The target was an acyl-CoA thioesterase from Streptomyces.

Target sequence: MARYTFHCPLRWSDSDTNQHINNVAFARYLEEARVHLQYDMTRALADRAPKDTAYIVARQEIAFRRPLLYRPEPVTIETWVTKIAGASLVLAYEIKDGEDVYATASSTLVSFNTVQQRPARLSDAERDYLTPLLEA

Starting antibody Fv, with heavy (HC) and light (LC) variable domains each numbered sequentially: VH: EVQLVESGGGLIQPGGSLRLSCAASGLTLSTYHMSWVRQAPGKGLEWVSVILLNDSTYYADSVKGRFTISRDNSKNTLYLQMNSLRAEDTAVYYCARGMFMIDSWGQGTLVTVSS VL: DIQMTQSPSSLSASVGDRVTITCQASQDKNSMHNWYQQKPGKAPKLLIYDELILQTGVPSRFSGSGSGTDFTFTISSLQPEDIATYYCQQFVARRITFGQGTRLEIK

Predicted complex (target, then binder):
């Protein structure tokens, strides 16, 4: 069982007037983490990667635990899988520094065929890649 | 907790216009696909429109060209501008979170189009 | 255009009964199928998404199955609070389509 780790740079412009990273910015940081995971998966699958598909966020929940202040050093985002379904999967996230957790989150993603404009079932290759990241 | 509260419904004559509003709390609207779904009295659910995360919009054929979905992220509010209203537009209009599945619904606002 | 036809249109059952509602899509164009409950005078509520996944907080007596064009929704042991109209739903070609609904009553 493994979690995918991404070191996410912060942006000064993401701060609010209290110098806290704005809540909307956390959603962008989660997006960066899952895009990097998707790039790594696509590269690993190579010619087995699904064609004409994308993962689309169907819903996302973010729980803010502690204020995150701007700093030049990146924050760590750990991403793992909590469910693999037919055309959908659920990712979980922690945005943190060591044991200090700033936010936790969950995203439901739908695999989507961009040509046919409909949900697409996850392939066996995708399932094989995602299963090592699965924590129930 | 997520709450969606619709307003702006009422009685209007055919050909008239109304703007529905949906105030959201417990969620940031700009991070979700958002839909309008309507239900004529005694009838089933009918999807009306969706606005995607990238602000692309789609409409049911029955309302295309007459209705416009939009949102104001600074007010965390979803809108449905309804023009050229017809008797068949009479329904409860629900503000709804989602596109692939709709996992949060408002209580609805009634629009009655009648002479 | 996708049409979703539910059967039966209405049904009465006793507390404790197993209840089954079916939904048939006019074309096999979707890999995701969802179910909603609407209690009288209330807004709809998502029960099941992606054919078989229970939404958080939904009791385990509710379940779904099916593939292709034929989908089934089941209540394993009907409770009094399950009086509602149930809708199936899919998303295809930038459209959200609902079934016509099945009204469930207690005998």
């Amino acid at each position: 069982m493994a979690r995918y780790t991404f070191h996410c740079p912060l942006r000064w412009s993401d701060s609010d007037t209290n110098q806290h990273i704005n809540n909307v910015a956390f959603a962008r940081y989660l997006e960066e983490a899952r895009v990097h995971l998707q790039y790594d998966m696509t590269r690993a699958l190579a010619d087995r990667a699904p064609k004409d598909t994308a993962y689309i966020v169907a819903r996302q929940e973010i729980a803010f635990r502690r204020p995150l202040l701007y700093r030049p050093e990146p924050v760590t985002i750990e991403t793992w899988v909590t469910k693999i379904a037919g055309a959908s999967l659920v990712l979980a996230y922690e945005i943190k520094d060591g044991e200090d957790v700033y936010a936790t989150a969950s995203s439901t993603l739908v695999s989507f065929n961009t040509v046919q404009q409909r949900p697409a079932r996850l392939s066996d290759a995708e399932r094989d890649y995602l299963t090592p990241l699965l924590e129930a | 907790e997520v709450q969606l509260v619709e307003s702006g419904g009422g009685l209007i004559q055919p050909g008239g216009s109304l703007r529905l509003s949906c105030a959201a709390s417990g969620l940031t609207l700009s991070t979700y696909h958002m839909s309008w779904v309507r239900q004529a009295p005694g009838k089933g659910l009918e999807w009306v429109s969706v606005i995607l995360l990238n602000d692309s919009t789609y409409y049911a054929d029955s309302v295309k060209g007459r209705f416009t979905i939009s949102r104001d992220n600074s007010k965390n509010t979803l809108y449905l501008q309804m023009n050229s209203l017809r008797a068949e537009d009479t329904a409860v209009y629900y503000c709804a979170r989602g596109m692939f599945m709709i996992d949060s619904w408002g209580q609805g606002t009634l629009v009655t189009v009648s002479s | 255009d996708i049409q979703m036809t539910q059967s039966p249109s209405s049904l009465s059952a006793s507390v404790g009964d197993r209840v089954t509602i079916t939904c048939q899509a006019s074309q096999d164009k979707n890999s995701m199928h969802n179910w909603y409950q609407q209690k009288p005078g209330k807004a709809p509520k998502l029960l099941i998404y992606d054919e078989l996944i229970l939404q958080t907080g939904v009791p385990s007596r509710f379940s779904g199955s099916g593939s292709g064009t034929d989908f089934t929704f089941t209540i394993s042991s009907l409770q009094p609070e399950d009086i509602a109209t149930y809708y199936c739903q899919q998303f295809v070609a930038r459209r959200i389509t609902f079934g016509q609904g099945t009204r469930l009553e207690i005998k």

All structures and binding outcomes here came from computation, and none was measured.

The first design carried LC F91V and was expected to hurt binding severely relative to the starting antibody, which served as the current lead. LC Phe91, in CDR-L3, had rested against target Phe112. With valine there, the complex could not be modelled reliably. A short, branched side chain probably could not replace the reach and broad face of an aromatic ring, and phenylalanine was retained.

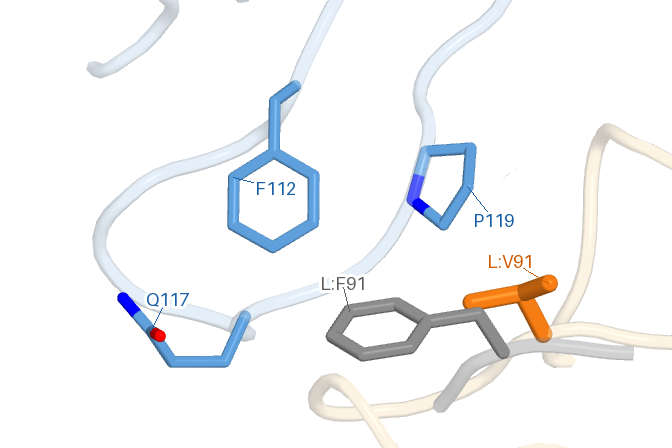
LC F91V is shown near target Phe112, Gln117 and Pro119, with the old side chain gray, the new one orange and target residues blue. These views use one predicted model apiece and draw its polar contacts as dashes; the text counts only contacts that most of the models share.

HC Y32K, in CDR-H1, was expected to hurt. HC Tyr32 had lain against target Arg59 and Gln60 and formed a hydrogen bond to the Gln60 backbone. The lysine design gave no trustworthy binding geometry. Removing the ring and bringing a positive charge near an arginine could both have contributed, so the mutation was dropped.

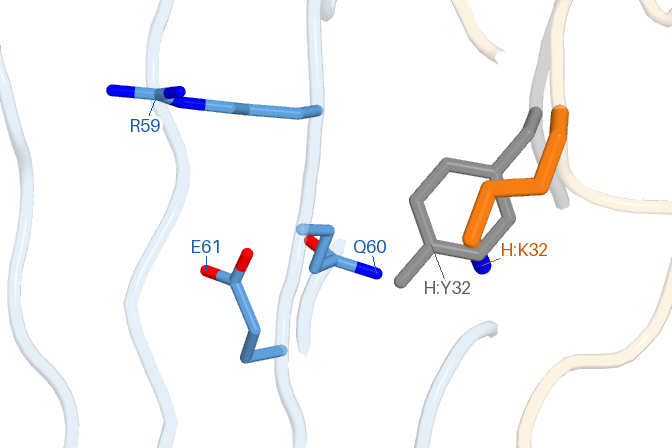
HC Y32K is shown with target Arg59, Gln60 and Glu61.

Next came HC D103L, which was expected to hurt badly. In CDR-H3, HC Asp103 had formed a salt bridge with target Arg59. Leucine is similar in size but has no charge to offer, and the antibody's placement on the target became uncertain. The loss of the charge pair was the likely cause, and aspartate stayed.

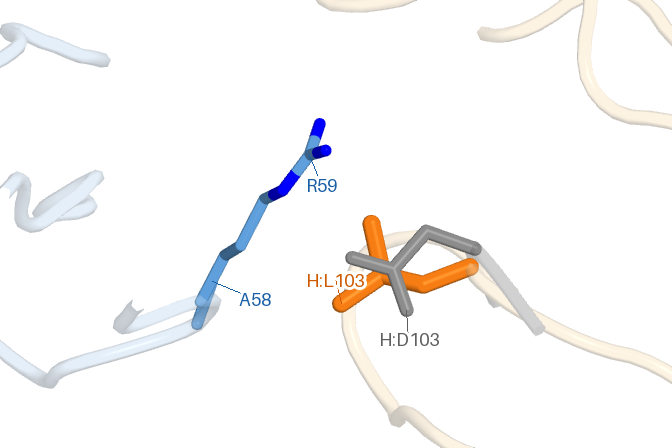
HC D103L appears beside target Ala58 and Arg59.

The design with LC Q55E was expected to help. LC Gln55, in CDR-L2, had been hydrogen bonded to target Arg59, and glutamate turned that contact into a salt bridge. The two side chains have nearly the same shape, so the mutation plausibly added electrostatic attraction without demanding more room. This design became the current lead.

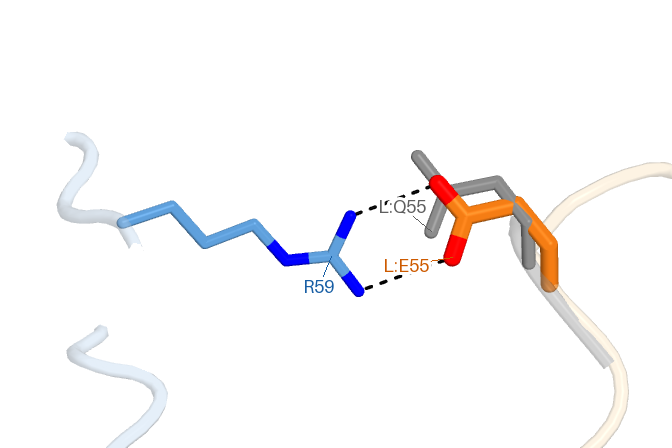
LC Q55E is shown with target Arg59.

LC R94I, in CDR-L3, was also expected to help. Although LC Arg94 had formed a hydrogen bond with target Gln117 in the starting model, it only grazed that residue in the current lead. Isoleucine instead settled against target Phe112. Trading a flexible, loosely engaged charge for a nonpolar contact on an aromatic ring probably explained the gain. The mutation was carried forward alongside LC Q55E.

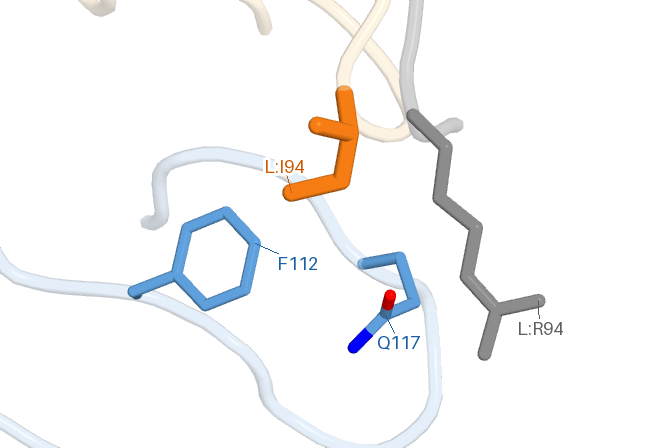
LC R94I is drawn with target Phe112 and Gln117.

Adding LC N30D in CDR-L1 was expected to help as well. LC Asn30 had made only glancing contact with target Pro119 and Arg121. Aspartate remained just as peripheral, now also brushing Arg118, while LC Met32 lost its contact with Pro119. These contacts did not explain the improvement, though a negative charge near arginines might attract them even without a salt bridge. The current lead now held LC N30D/Q55E/R94I.

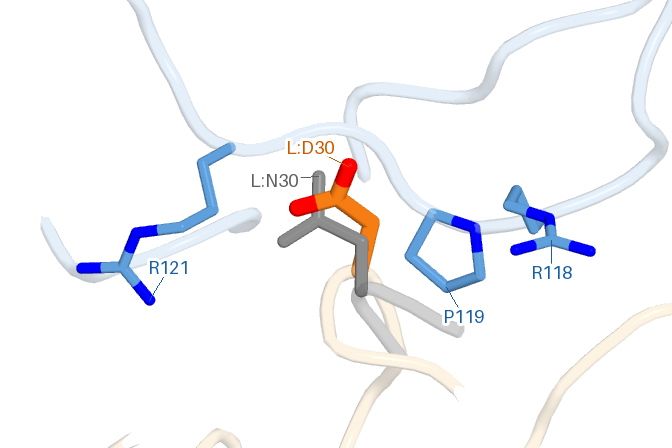
LC N30D is shown near target Arg118, Pro119 and Arg121.

LC M32F, also in CDR-L1, was expected to make little difference. LC Met32 had leaned on target Val110, and phenylalanine kept that contact while reaching Ala87, Ser88 and Pro119. Elsewhere, HC Asp103 lost its close packing against target Arg59. The site evidently had room for a larger nonpolar group, but the gains may have been offset by that loss. Methionine was kept.

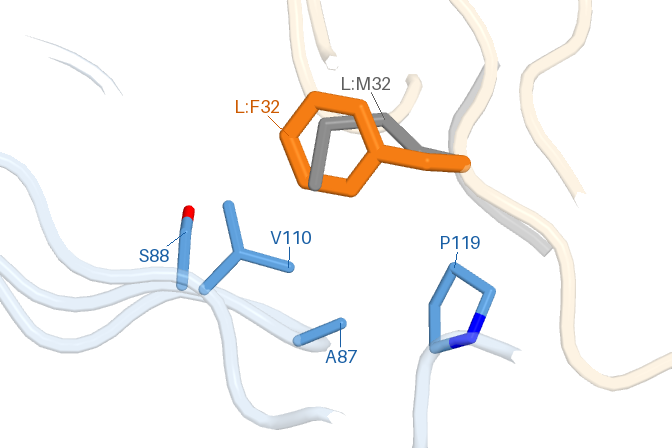
LC M32F is shown with target Ala87, Ser88, Val110 and Pro119.

With HC L52W in CDR-H2, binding was expected to stay about the same. HC Leu52 had no consistent contact with the target, whereas tryptophan reached target Ile56 and Phe112. LC Ile94 also gained packing and a backbone hydrogen bond with target Gln117. Why this brought no benefit was unclear, but it showed that a fuller interface need not be predicted to bind more tightly. The current lead was unchanged.

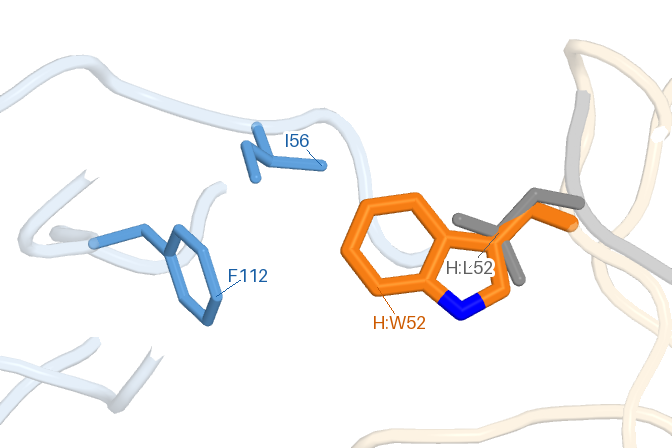
HC L52W appears with target Ile56 and Phe112.

LC F91N was expected to hurt greatly. In the current lead, LC Phe91 touched both Phe112 and Pro119 of the target, and asparagine held only Pro119. New contacts from HC Phe100 and LC Met32 to Pro119, and from LC Ala93 to target Gln117, did not compensate. Since nonpolar valine had also fared poorly, the position seemed to need a side chain large enough to reach Phe112, and phenylalanine remained.

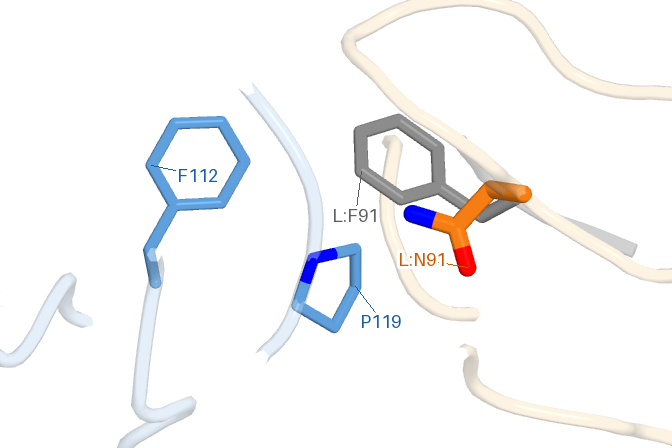
LC F91N is shown with target Phe112 and Pro119.

A design bearing LC I53F, in CDR-L2, was expected to hurt substantially. LC Ile53 had nestled against target Lys83 and Ala85. Phenylalanine kept Ala85 but exchanged Lys83 for Ile84, and LC Ile94 came away from target Phe112. The bulkier ring may have shifted the antibody enough to disturb a distant contact. Isoleucine was retained.

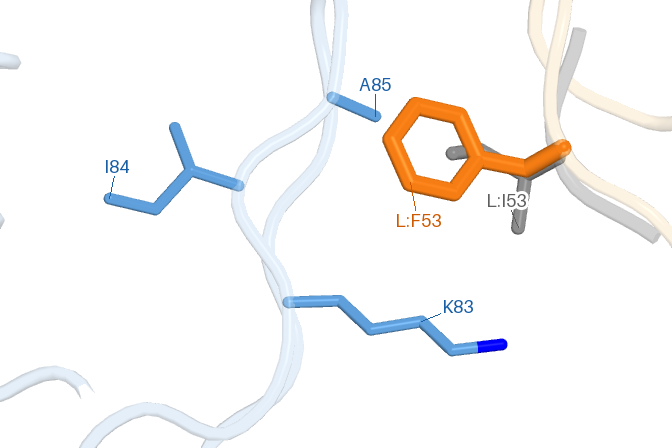
LC I53F is drawn near target Lys83, Ile84 and Ala85.

The framework mutation LC Y49H was expected to hurt sharply. LC Tyr49 had only skimmed target Arg59, Ser88 and Val90. Histidine made similarly faint contacts, with Thr108 in place of Val90, and neighboring LC Asp50 gained packing against target Ser88. Such small changes did not account for so large a penalty. Tyrosine may have filled space or supported CDR-L2, and it was left in place.

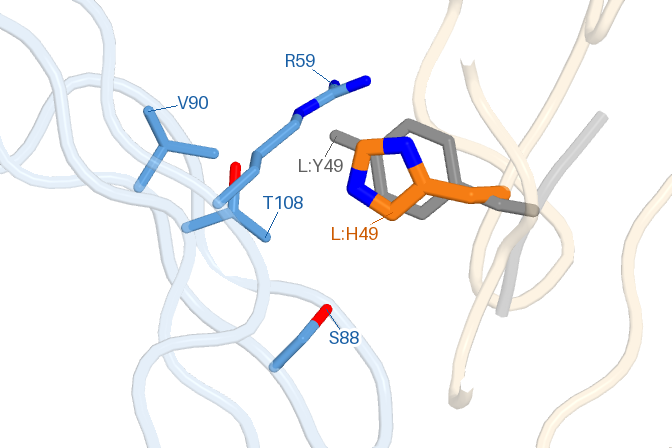
LC Y49H is shown with target Arg59, Ser88, Val90 and Thr108.

HC F100L, in CDR-H3, was expected to hurt considerably. HC Phe100 had covered a nonpolar patch on the target's strands, formed by Ile56, Ala58, Val110 and Phe112. With leucine, no dependable arrangement of the complex emerged. Leucine is also hydrophobic, so the size and flat shape of the ring were probably what suited the patch. The mutation was set aside.

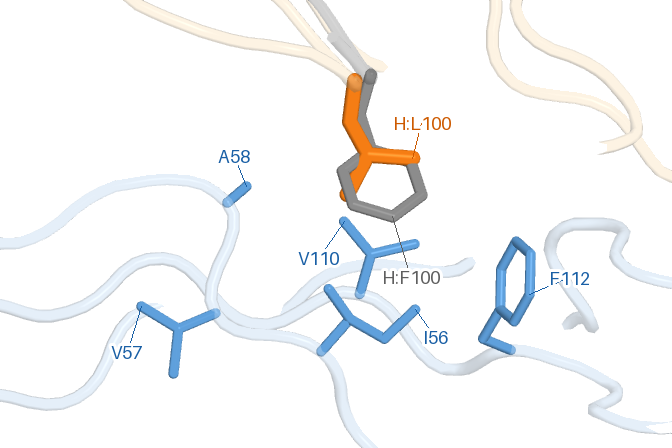
HC F100L is shown with target Ile56, Val57, Ala58, Val110 and Phe112.

For HC D103S, the change was again expected to hurt badly. HC Asp103 had both pressed against target Arg59 and formed a salt bridge with it, and serine preserved only the physical contact. Neither a nonpolar leucine nor a small polar serine had substituted for aspartate, which pointed to the negative charge as the important feature. The current lead stood.

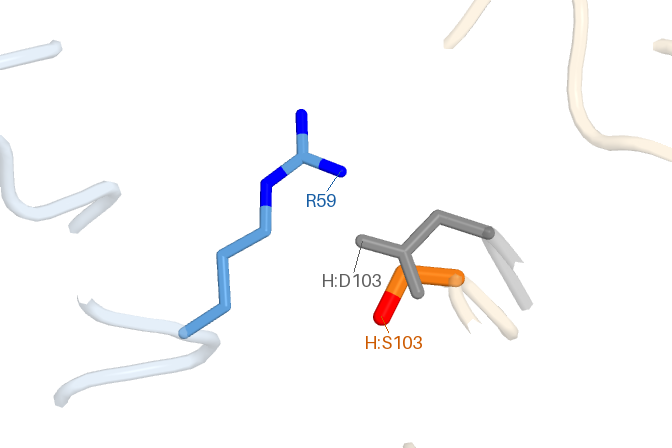
HC D103S appears beside target Arg59.

LC M32N was expected to hurt a great deal. Methionine had rested on target Val110, but with asparagine the binding mode could not be established. Phenylalanine had been tolerated here, so the position appeared to accept different large nonpolar side chains but not a short polar amide. Methionine stayed.

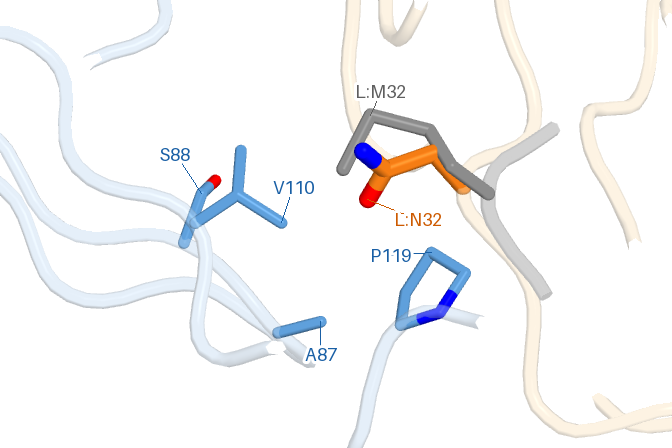
LC M32N is drawn with target Ala87, Ser88, Val110 and Pro119.

LC Y49F was expected to hurt, though less than histidine had. Phenylalanine sat against target Thr108 in place of tyrosine's light contacts with Arg59, Ser88 and Val90. The two results suggested that both the six-membered ring and its hydroxyl mattered, although the contacts revealed no specific role for the hydroxyl. This mutation was not kept.

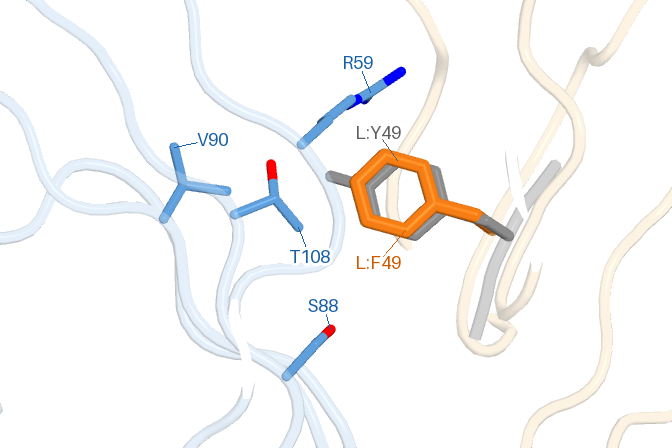
LC Y49F is shown near target Arg59, Ser88, Val90 and Thr108.

The best design overall was therefore LC N30D/Q55E/R94I, with the HC unchanged. It was expected to bind far better than the starting antibody, although confidence in its modelled interface was only moderate.

Final sequence: VH: EVQLVESGGGLIQPGGSLRLSCAASGLTLSTYHMSWVRQAPGKGLEWVSVILLNDSTYYADSVKGRFTISRDNSKNTLYLQMNSLRAEDTAVYYCARGMFMIDSWGQGTLVTVSS VL: DIQMTQSPSSLSASVGDRVTITCQASQDKDSMHNWYQQKPGKAPKLLIYDELILETGVPSRFSGSGSGTDFTFTISSLQPEDIATYYCQQFVAIRITFGQGTRLEIK

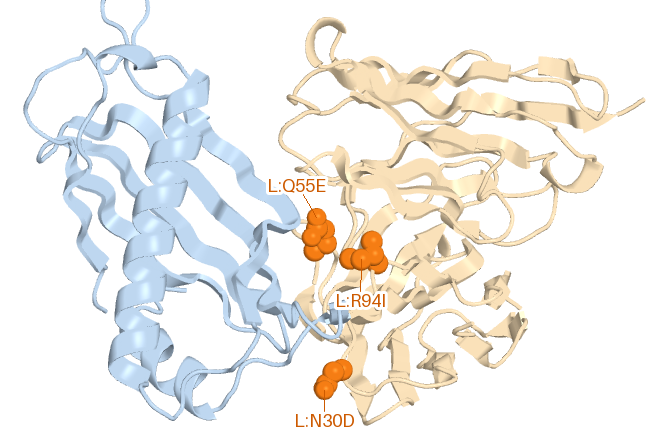
The final complex is shown with the target pale blue, the antibody pale orange and the side chains that differ from the start as orange spheres.

Taken together, the predictions favored nonpolar cover for the target's strands and acidic partners for its arginines. The patch around target Val110 and Phe112 was best served by phenylalanine at HC 100 and LC 91, isoleucine at LC 94, and methionine or phenylalanine at LC 32. Target Arg59 favored HC Asp103 and LC Glu55, with HC Tyr32 alongside. Aspartate was also preferred at LC 30, near target Arg118 and Arg121.

Other modelled contacts were never tested by mutation. LC Asp28 and LC Glu51 formed salt bridges with target Arg118 and Arg121, respectively, and LC Asp50 hydrogen bonded to the target backbone from Gly86 to Ser88. HC His33 and LC Ala93 bonded to the backbones of target Val57 and Gln117, respectively.

The predictions argued against shrinking the central phenylalanines, removing the charge at HC 103, placing lysine at HC 32 or asparagine at LC 32, enlarging LC Ile53 to phenylalanine, and replacing LC Tyr49 despite its faint contacts. Extra aromatic bulk at HC 52 or LC 32 offered no expected advantage.